# Replacements in an antibody Fv against a BolA family regulator

The target was a BolA family transcriptional regulator from Gammaproteobacteria.

Target sequence: MLSETVKRRIQEALPDAAITIKGEGCSLEALVISEAFAGKSRIQQHRMVMERVKDLIASGELHALSVTTYTPEDWAGRGRE

Starting Fv, numbered sequentially along each chain: VH: QVQLQESGPGLVKPSETLSLTCTVSGFSISFDDLHWVRQAPGKGLEWLGVILDISKADYNTPFTSRLTISVDTSKNQFSLKLSSVTAADTAVYYCAREPDDGNDHWGQGTLVTVSS VL: EIVLTQSPDFQSVTPKEKVTITCRASQSVRNDLHWYQQKPDQSPKLLIKHASELVSGIPSRFSGSGSGTDFTLTINSLEAEDAATYYCQQDRGSPITFGQGTKLEIK

Folding the sequences together gives this model.
């Protein structure tokens, strides 16, 4: 429910993204892989994601969101942690 | 009305940990909006880092091993801990909010002196 | 890391003259370049955001221009209260960086 809403909002802004949402209830973790992050700082990448859910955080529906961002190239190159 | 105010000890001994708190009022904390910036006496501005989310921060490269930035949303507080300080860490420390409405907000700054 | 280089480092100016300060980025920051004013013993104050967008409440004698790597802050008719240090700042690349500053003094 909430994870589906979070994923949908991110996907609408980043149609090409591969998005994985984990977590229970209102505290979620998002892995977002998108070419749209190329050439952008980690701060800009994070802002692109958080802007989609800022109202959910402000209202208290979403208590916490932890975001990890990659380009597809950077993701492929990270094979393991 | 949005306000930010730094607090913490003004004197820290070398090798110890510098610890500051920024108290925020007039808005609920947004994780990607809060930065720490410092300025050594007579020098320019140096960005230290930003909160990315509840569990992650982004830090300026020289500080990645000794700087921790954290937030307590229930207290509207934004904190900095800098370990293993030296005289080179003497500076005015500012907390700042990146504007979401086109205006910036900075605390008044607090001078921290690192001295034996 | 994106280095911002301001010019000049220091300028002594007469009131009512036009002042131009430049900022050059080591790589493109598009329009993610902002200008701050800092008076002695005060916090920095945002003047211009996104290269050319004047912040609400800032006098219209301030303007900004440029994109990519070359940027300019202009004060069209300097007033005594404009004596300060000016910084450009980019947030396109991490880490966020500031220029080294340009100090303006009144003759």
């Amino acid at each position: 429910m909430l994870s589906e809403t979070v994923k949908r909002r991110i996907q609408e802004a980043l149609p090409d993204a591969a998005i994985t949402i984990k977590g229970e209830g209102c505290s979620l973790e998002a892995l977002v892989i998108s070419e749209a992050f190329a050439g952008k700082s980690r701060i800009q990448q994070h802002r692109m994601v958080m802007e989609r859910v800022k109202d959910l955080i402000a209202s208290g529906e979403l208590h916490a969101l932890s975001v990890t961002t990659y380009t597809p190239e950077d993701w492929a190159g990270r094979g393991r942690e | 009305q949005v306000q930010l105010q730094e607090s913490g000890p003004g004197l820290v001994k070398p090798s110890e940990t510098l610890s500051l708190t920024c108290t925020v009022s007039g808005f609920s904390i947004s994780f990607d909006d809060l930065h720490w910036v410092r300025q050594a006496p007579g020098k320019g501005l140096e960005w230290l880092g930003v909160i990315l989310d509840i569990s992650k921060a982004d830090y300026n490269t020289p500080f990645t091993s000794r700087l921790t930035i954290s937030v307590d949303t229930s207290k509207n507080q934004f904190s900095l801990k800098l370990s293993s300080v030296t005289a080179a860490d003497t500076a005015v420390y500012y907390c700042a909010r990146e504007p979401d409405d086109g205006n910036d907000h900075w605390g008044q700054g607090t001078l921290v002196t690192v001295s034996s | 890391e994106i280095v911002l280089t301001q010019s000049p480092d220091f300028q002594s100016v007469t009131p009512k003259e036009k002042v131009t300060i430049t900022c050059r980025a080591s790589q493109s920051v598009r329009n993610d370049l902002h200008w701050y004013q800092q008076k002695p013993d005060q916090s920095p104050k945002l003047l211009i955001k996104h290269a050319s967008e004047l912040v609400s409440g800032i006098p219209s004698r301030f303007s900004g221009s440029g994109s990519g790597t070359d940027f300019t802050l202009t004060i069209n008719s300097l007033e005594a209260e404009d004596a300060a240090t000016y910084y450009c700042q980019q947030d396109r690349g991490s880490p966020i960086t500031f220029g080294q500053g340009t100090k303006l003094e009144i003759k």

All structures and binding outcomes here are computational predictions, and none was measured.

## 1. Heavy-chain 30, 98 and 101

Changing heavy-chain serine 30 to alanine, glutamate 98 to tyrosine and aspartate 101 to glutamate gave a mutant that outperformed the start in silico and became the running best. Unlike the start, it docked convincingly. The Tyr98 backbone hydrogen-bonded to target Arg47, while Ala30 and Glu101 only grazed target His63 and Glu51, respectively.

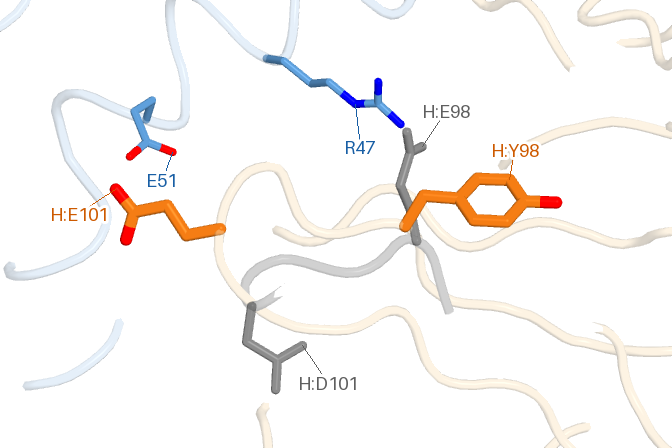
Heavy-chain glutamate 98 to tyrosine and aspartate 101 to glutamate, with old side chains gray, new ones orange, and target Arg47 and Glu51 blue. The close-ups each come from a single predicted structure, whose polar contacts are dashed; a bond that most other predictions lack is treated as absent in the text.

## 2. Heavy-chain 98 and 101

Reverting heavy-chain tyrosine 98 to glutamate and glutamate 101 to aspartate underperformed the running best. The binding mode became uncertain again, so Ala30 alone was insufficient, and at least one of the reverted positions mattered.

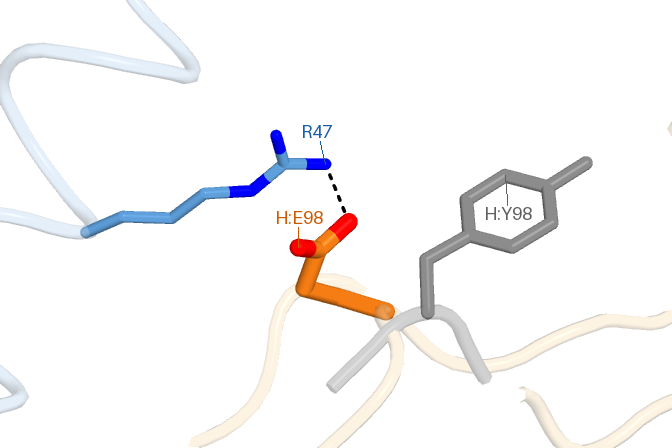
Heavy-chain tyrosine 98 to glutamate beside target Arg47.

## 3. Heavy-chain 30 and 58, light-chain 93

With heavy-chain alanine 30 to serine and aspartate 58 to glycine, plus light-chain glycine 93 to proline, this mutant underperformed badly and had no reliable placement. The original residues had only brushed target His63, Arg42 and Ser41, so lost contacts explained little. Glycine and proline may have altered the loop shapes.

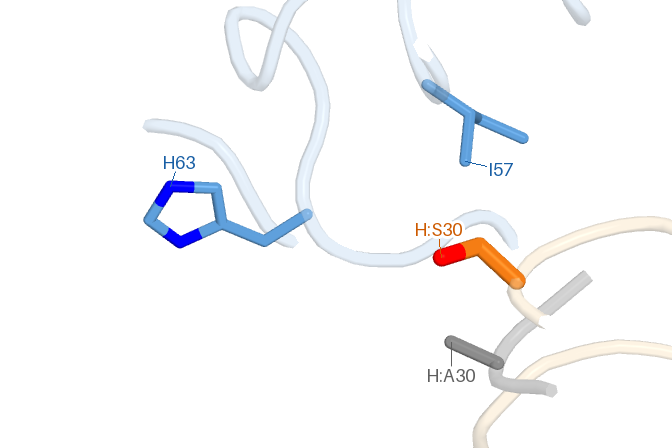
Heavy-chain alanine 30 to serine near target Ile57 and His63.

## 4. Heavy-chain 52, 53 and 56

Heavy-chain leucine 52 to tyrosine, aspartate 53 to valine and lysine 56 to phenylalanine together underperformed by a wide margin, yielding no credible complex. Leu52 had rested against target Arg42, Ile43 and His46. Asp53 and Lys56 had hydrogen-bonded to the target Val67 backbone, and Lys56 also to target Ser66 and Thr68. Valine and phenylalanine side chains cannot make such bonds, which probably contributed.

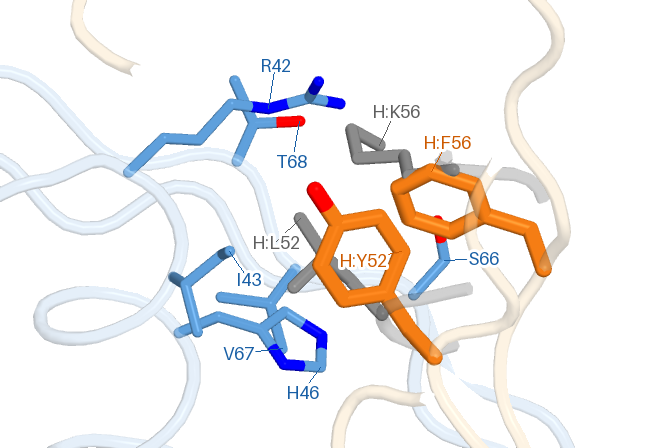
Heavy-chain leucine 52 to tyrosine and lysine 56 to phenylalanine, with target Ile43, His46, Ser66 and Val67.

## 5. Heavy-chain 31, light-chain 92

Pairing heavy-chain phenylalanine 31 to tyrosine with light-chain arginine 92 to threonine roughly matched the running best and was not kept. Tyr31 retained target Met50 and Ile57 and reached Lys54, but left the stretch from Leu62 to Leu65. Thr92 preserved the backbone bond to target Ser41, shedding both a bond to Gly39 and a like-charge approach to Lys40. Heavy-chain Asp100 gained a salt bridge to target Lys54, while heavy-chain Tyr98 lost its bond. These changes may have cancelled out.

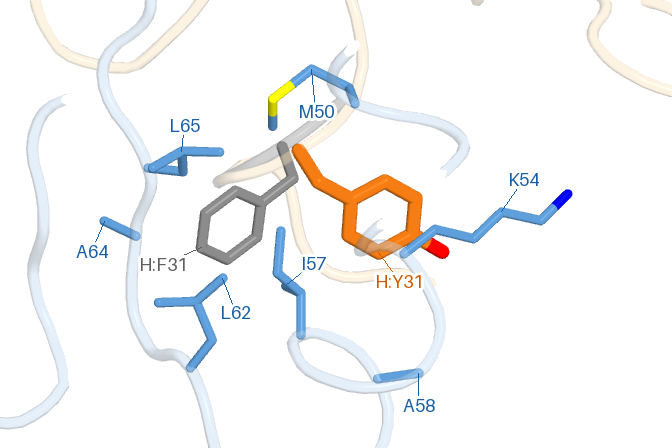
Heavy-chain phenylalanine 31 to tyrosine among target Met50, Lys54 and Ile57.

## 6. Heavy-chain 52, light-chain 94

Heavy-chain leucine 52 to arginine with light-chain serine 94 to arginine greatly underperformed, leaving the docking unresolved. Leu52 had lain against target Arg42 and Ser94 had skimmed target Ser41, so the new positive charges were plausibly repelled by this basic region.

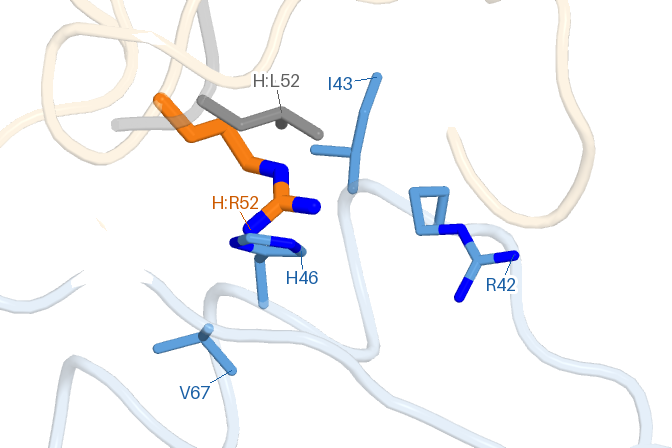
Heavy-chain leucine 52 to arginine, overlaid on the earlier pose beside target Arg42, Ile43 and His46.

## 7. Heavy-chain 31, 33 and 56

The mutant carrying heavy-chain phenylalanine 31 to arginine, aspartate 33 to glutamine and lysine 56 to asparagine far outperformed the running best in silico and replaced it. Asp33 had formed a salt bridge with target Arg47. The longer, neutral Gln33 lay against target Ile43 and Arg47, hydrogen-bonding to Arg47 and the Ile43 backbone. Asn56 kept the bond to target Val67 and met His46, giving up Ser66 and Thr68. Arg31 leaned on target Lys54 and Ile57. Amides both donate and accept hydrogen bonds, which may have suited this surface, although no replacement was tested alone.

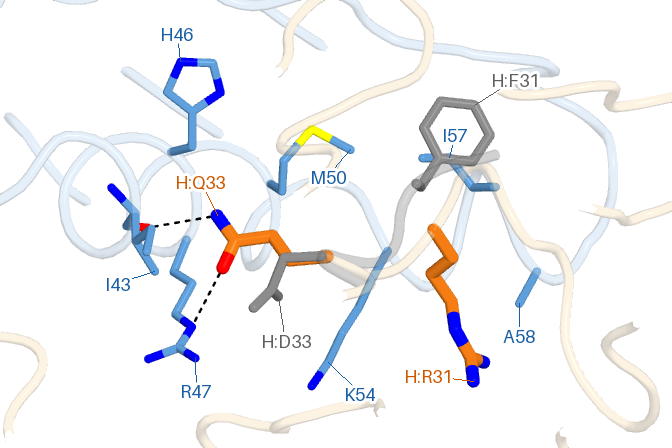
Heavy-chain phenylalanine 31 to arginine and aspartate 33 to glutamine, with target Ile43, Arg47, Lys54 and Ile57.

## 8. Heavy-chain 31 and 101, light-chain 93

Heavy-chain arginine 31 to leucine and glutamate 101 to tyrosine, with light-chain glycine 93 to serine, came out about level and were dropped. Leu31 held only target Ile57, Tyr101 newly covered target Arg47 and Lys54, and Ser93 stayed peripheral. Even with a new salt bridge from heavy-chain Asp100 to target Arg47, the rearranged contacts brought no clear benefit.

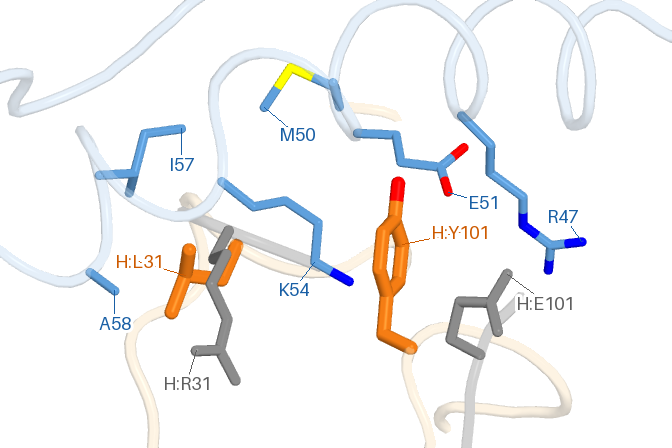
Heavy-chain arginine 31 to leucine and glutamate 101 to tyrosine near target Arg47, Lys54 and Ile57.

## 9. Heavy-chain 30, 53 and 100

Combining heavy-chain alanine 30 to lysine, aspartate 53 to threonine and aspartate 100 to alanine underperformed severely, with no dependable binding mode. Ala30 and Asp100 had made only glancing contacts, whereas Asp53 had hydrogen-bonded to target His46 and the Val67 backbone. Its loss was a likely cause, though a bulky Lys30 could also have interfered.

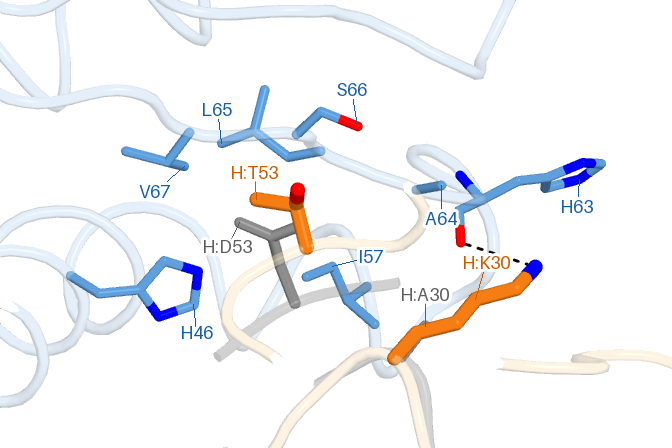
Heavy-chain aspartate 53 to threonine and alanine 30 to lysine, with target His46, His63 and Val67.

## 10. Heavy-chain 52

On its own, heavy-chain leucine 52 to glutamine heavily underperformed the running best. The Fv could no longer be placed with confidence. Glutamine is similar in size but polar, suggesting that the patch formed by target Arg42, Ile43 and His46 needed a hydrophobic partner here.

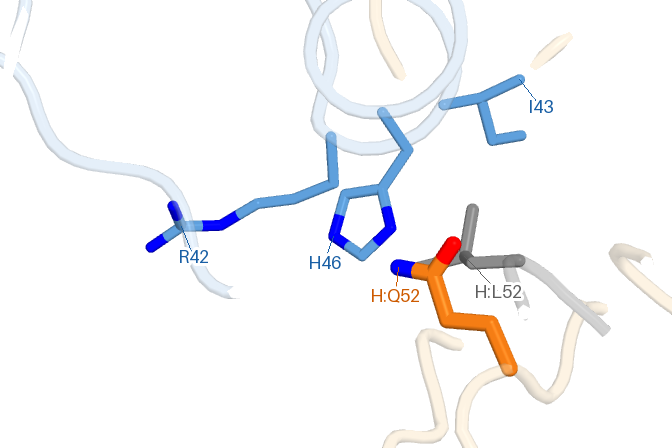
Heavy-chain leucine 52 to glutamine against target Arg42, Ile43 and His46.

## 11. Heavy-chain 53 and 54, light-chain 92

Heavy-chain aspartate 53 to valine and isoleucine 54 to phenylalanine, plus light-chain arginine 92 to tyrosine, underperformed sharply and gave no trustworthy complex. Valine removed the hydrogen-bonding carboxylate of Asp53. The aromatic rings may also have fitted poorly where Ile54 had met target Ala64 and Arg92 had bonded to target Gly39 and Ser41.

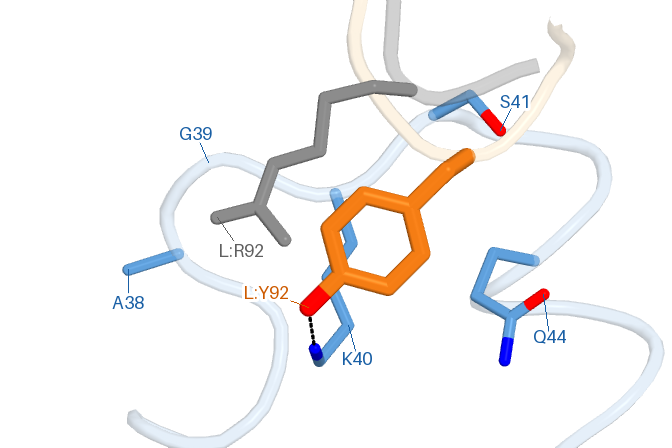
Light-chain arginine 92 to tyrosine beside target Gly39, Lys40 and Ser41.

## 12. Heavy-chain 55

A single replacement, heavy-chain serine 55 to arginine, outperformed the running best in silico and was carried forward. Serine had hydrogen-bonded to target Ser66. Arginine lay along that residue and reached target Glu29 to form a salt bridge, so its length and charge probably both helped. Heavy-chain Leu52 and Ala57 also gained backbone hydrogen bonds to target His46 and Arg42, respectively, although some packing against target Lys54 and Ala64 was lost.

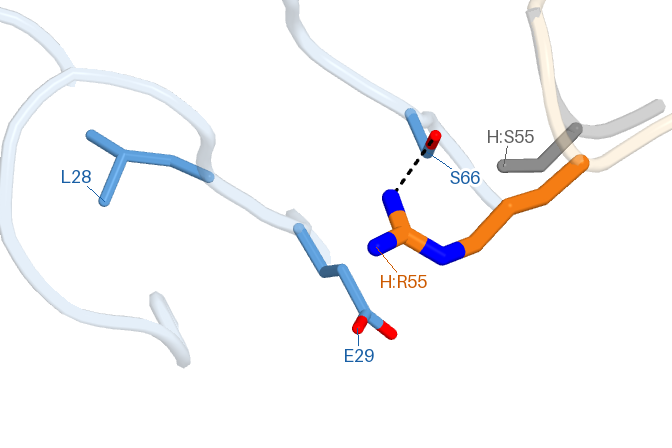
Heavy-chain serine 55 to arginine with target Glu29 and Ser66.

## 13. Heavy-chain 58

Changing heavy-chain aspartate 58 to isoleucine made little difference, so aspartate stayed. A salt bridge with target Arg42 gave way to packing against the same residue. Heavy-chain Trp47 met target Ile43, while backbone bonds from heavy-chain Leu52, Ala57 and Tyr98 disappeared. The negative charge appeared dispensable when packing took its place.

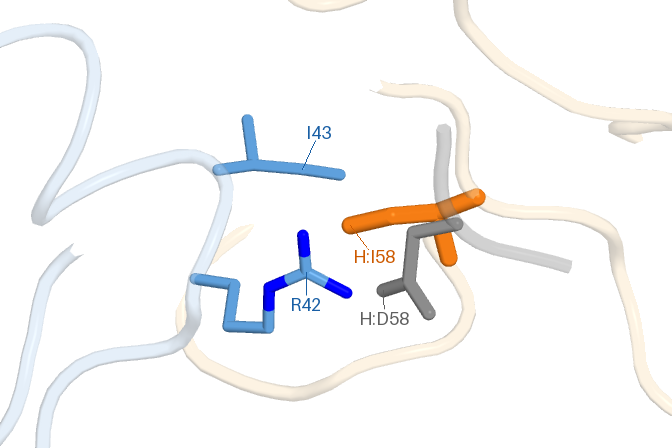
Heavy-chain aspartate 58 to isoleucine near target Arg42 and Ile43.

## 14. Heavy-chain 58

Heavy-chain aspartate 58 to glycine underperformed by a large margin. Glycine scarcely reached target Arg42, offering neither aspartate's salt bridge nor isoleucine's packing. The position seemed to need a side chain, either to engage Arg42 or to steady the loop.

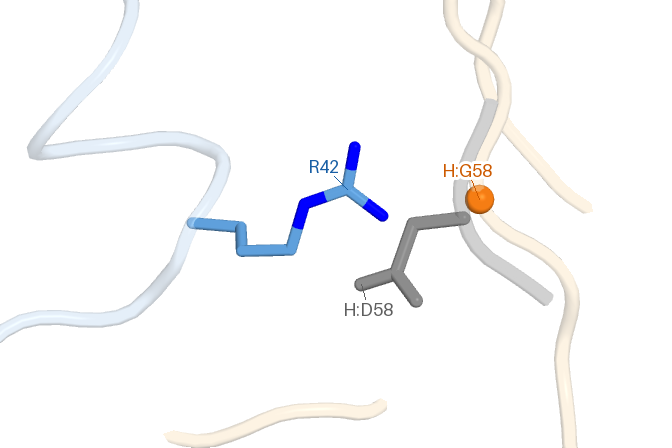
Heavy-chain aspartate 58 to glycine beside target Arg42.

## 15. Heavy-chain 50 and 57, light-chain 91

This mutant joined heavy-chain valine 50 to tyrosine and alanine 57 to glycine with light-chain aspartate 91 to alanine, and it greatly underperformed. No convincing pose remained. Possible causes included crowding where Val50 had touched target Ile43, a looser backbone where Ala57 had bonded to target Arg42, and removal of the Asp91 salt bridge to target Arg47.

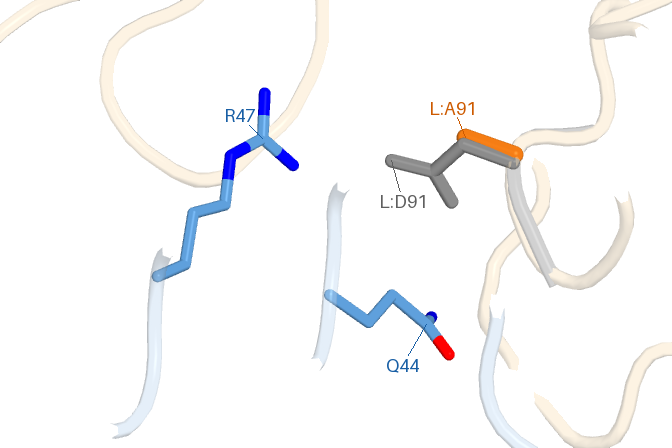
Light-chain aspartate 91 to alanine, overlaid on the earlier pose near target Gln44 and Arg47.

## 16. Heavy-chain 52, 53 and 98

Together, heavy-chain leucine 52 to threonine, aspartate 53 to leucine and tyrosine 98 to phenylalanine underperformed badly and left the orientation uncertain. Tyr98 had bonded through its backbone, which phenylalanine shares. The likelier causes were therefore the loss of Leu52 from target Ile43 and His46, and of the Asp53 bonds to target His46 and Val67.

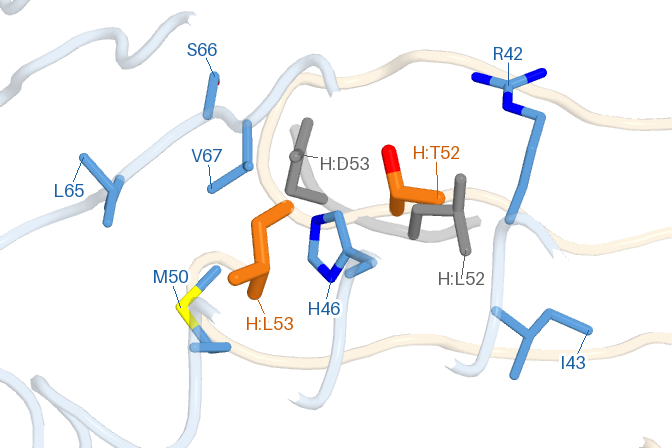
Heavy-chain aspartate 53 to leucine and leucine 52 to threonine, overlaid on the earlier pose with target Ile43, His46 and Val67.

## 17. Heavy-chain 98, light-chain 92

Heavy-chain tyrosine 98 to leucine with light-chain arginine 92 to serine outperformed the running best in silico, and both were kept. Leu98 only grazed target Arg47, losing the backbone bond. Ser92 retained the backbone bond to target Ser41, gave up Gly39 and removed a positive charge beside Lys40. Heavy-chain Arg31, Trp47 and Ile54 gained packing against target Lys54, Ile43 and Ala64, respectively. Reduced repulsion may have helped, but Thr92 had removed the same charge in mutant 5 without a net gain, and neither replacement here was isolated.

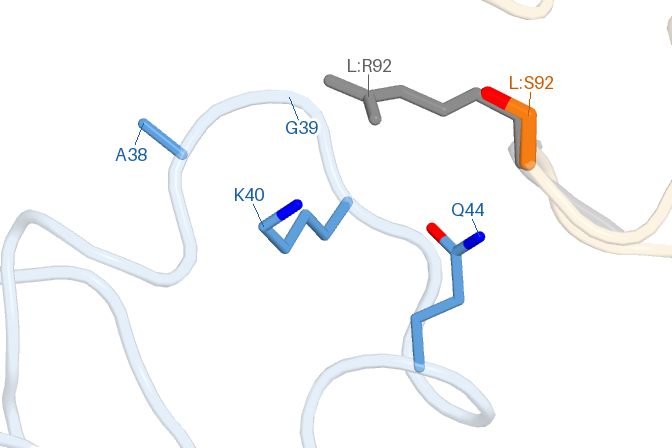
Light-chain arginine 92 to serine near target Gly39, Lys40 and Gln44.

## What this target wants from a binder

Mutant 17 was the overall best, far outperforming the start in silico. It carried heavy-chain Ala30, Arg31, Gln33, Arg55, Asn56, Leu98 and Glu101, with light-chain Ser92.

Final sequence: VH: QVQLQESGPGLVKPSETLSLTCTVSGFSIARDQLHWVRQAPGKGLEWLGVILDIRNADYNTPFTSRLTISVDTSKNQFSLKLSSVTAADTAVYYCARLPDEGNDHWGQGTLVTVSS VL: EIVLTQSPDFQSVTPKEKVTITCRASQSVRNDLHWYQQKPDQSPKLLIKHASELVSGIPSRFSGSGSGTDFTLTINSLEAEDAATYYCQQDSGSPITFGQGTKLEIK

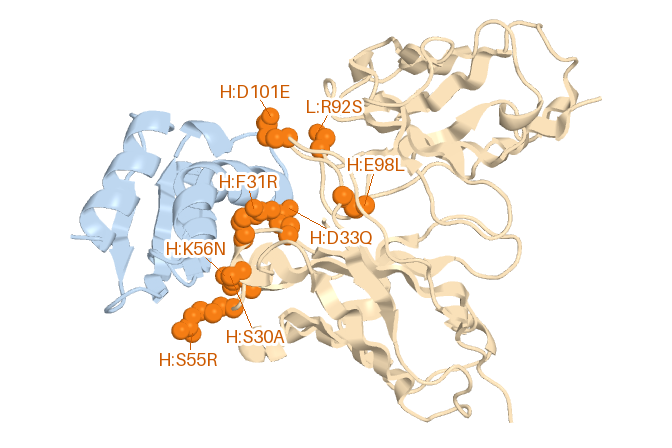
The final complex, with the target pale blue, the binder pale orange and side chains that differ from the start as orange spheres.

The predictions favored hydrophobic cover for target Ile43, supplied by heavy-chain Trp47, Val50 and Leu52 and light-chain Ile96. Beside it they favored short hydrogen-bonding side chains, heavy-chain Asp53 and Asn56, at the target Val67 backbone, and a long cation, heavy-chain Arg55, reaching target Glu29.

Along the target helix, the preferred design met Arg47 with an amide and an acid, heavy-chain Gln33 and light-chain Asp91, and paired target Lys54 with heavy-chain Asp32 and Asp100. A small neutral residue sufficed at light-chain 92, whose backbone held target Ser41.

The clearest things to avoid were polar glutamine at heavy-chain 52 and glycine at heavy-chain 58. More broadly, every mutant that replaced heavy-chain Leu52 or Asp53 was predicted to be far worse, although Asp53 was never changed alone.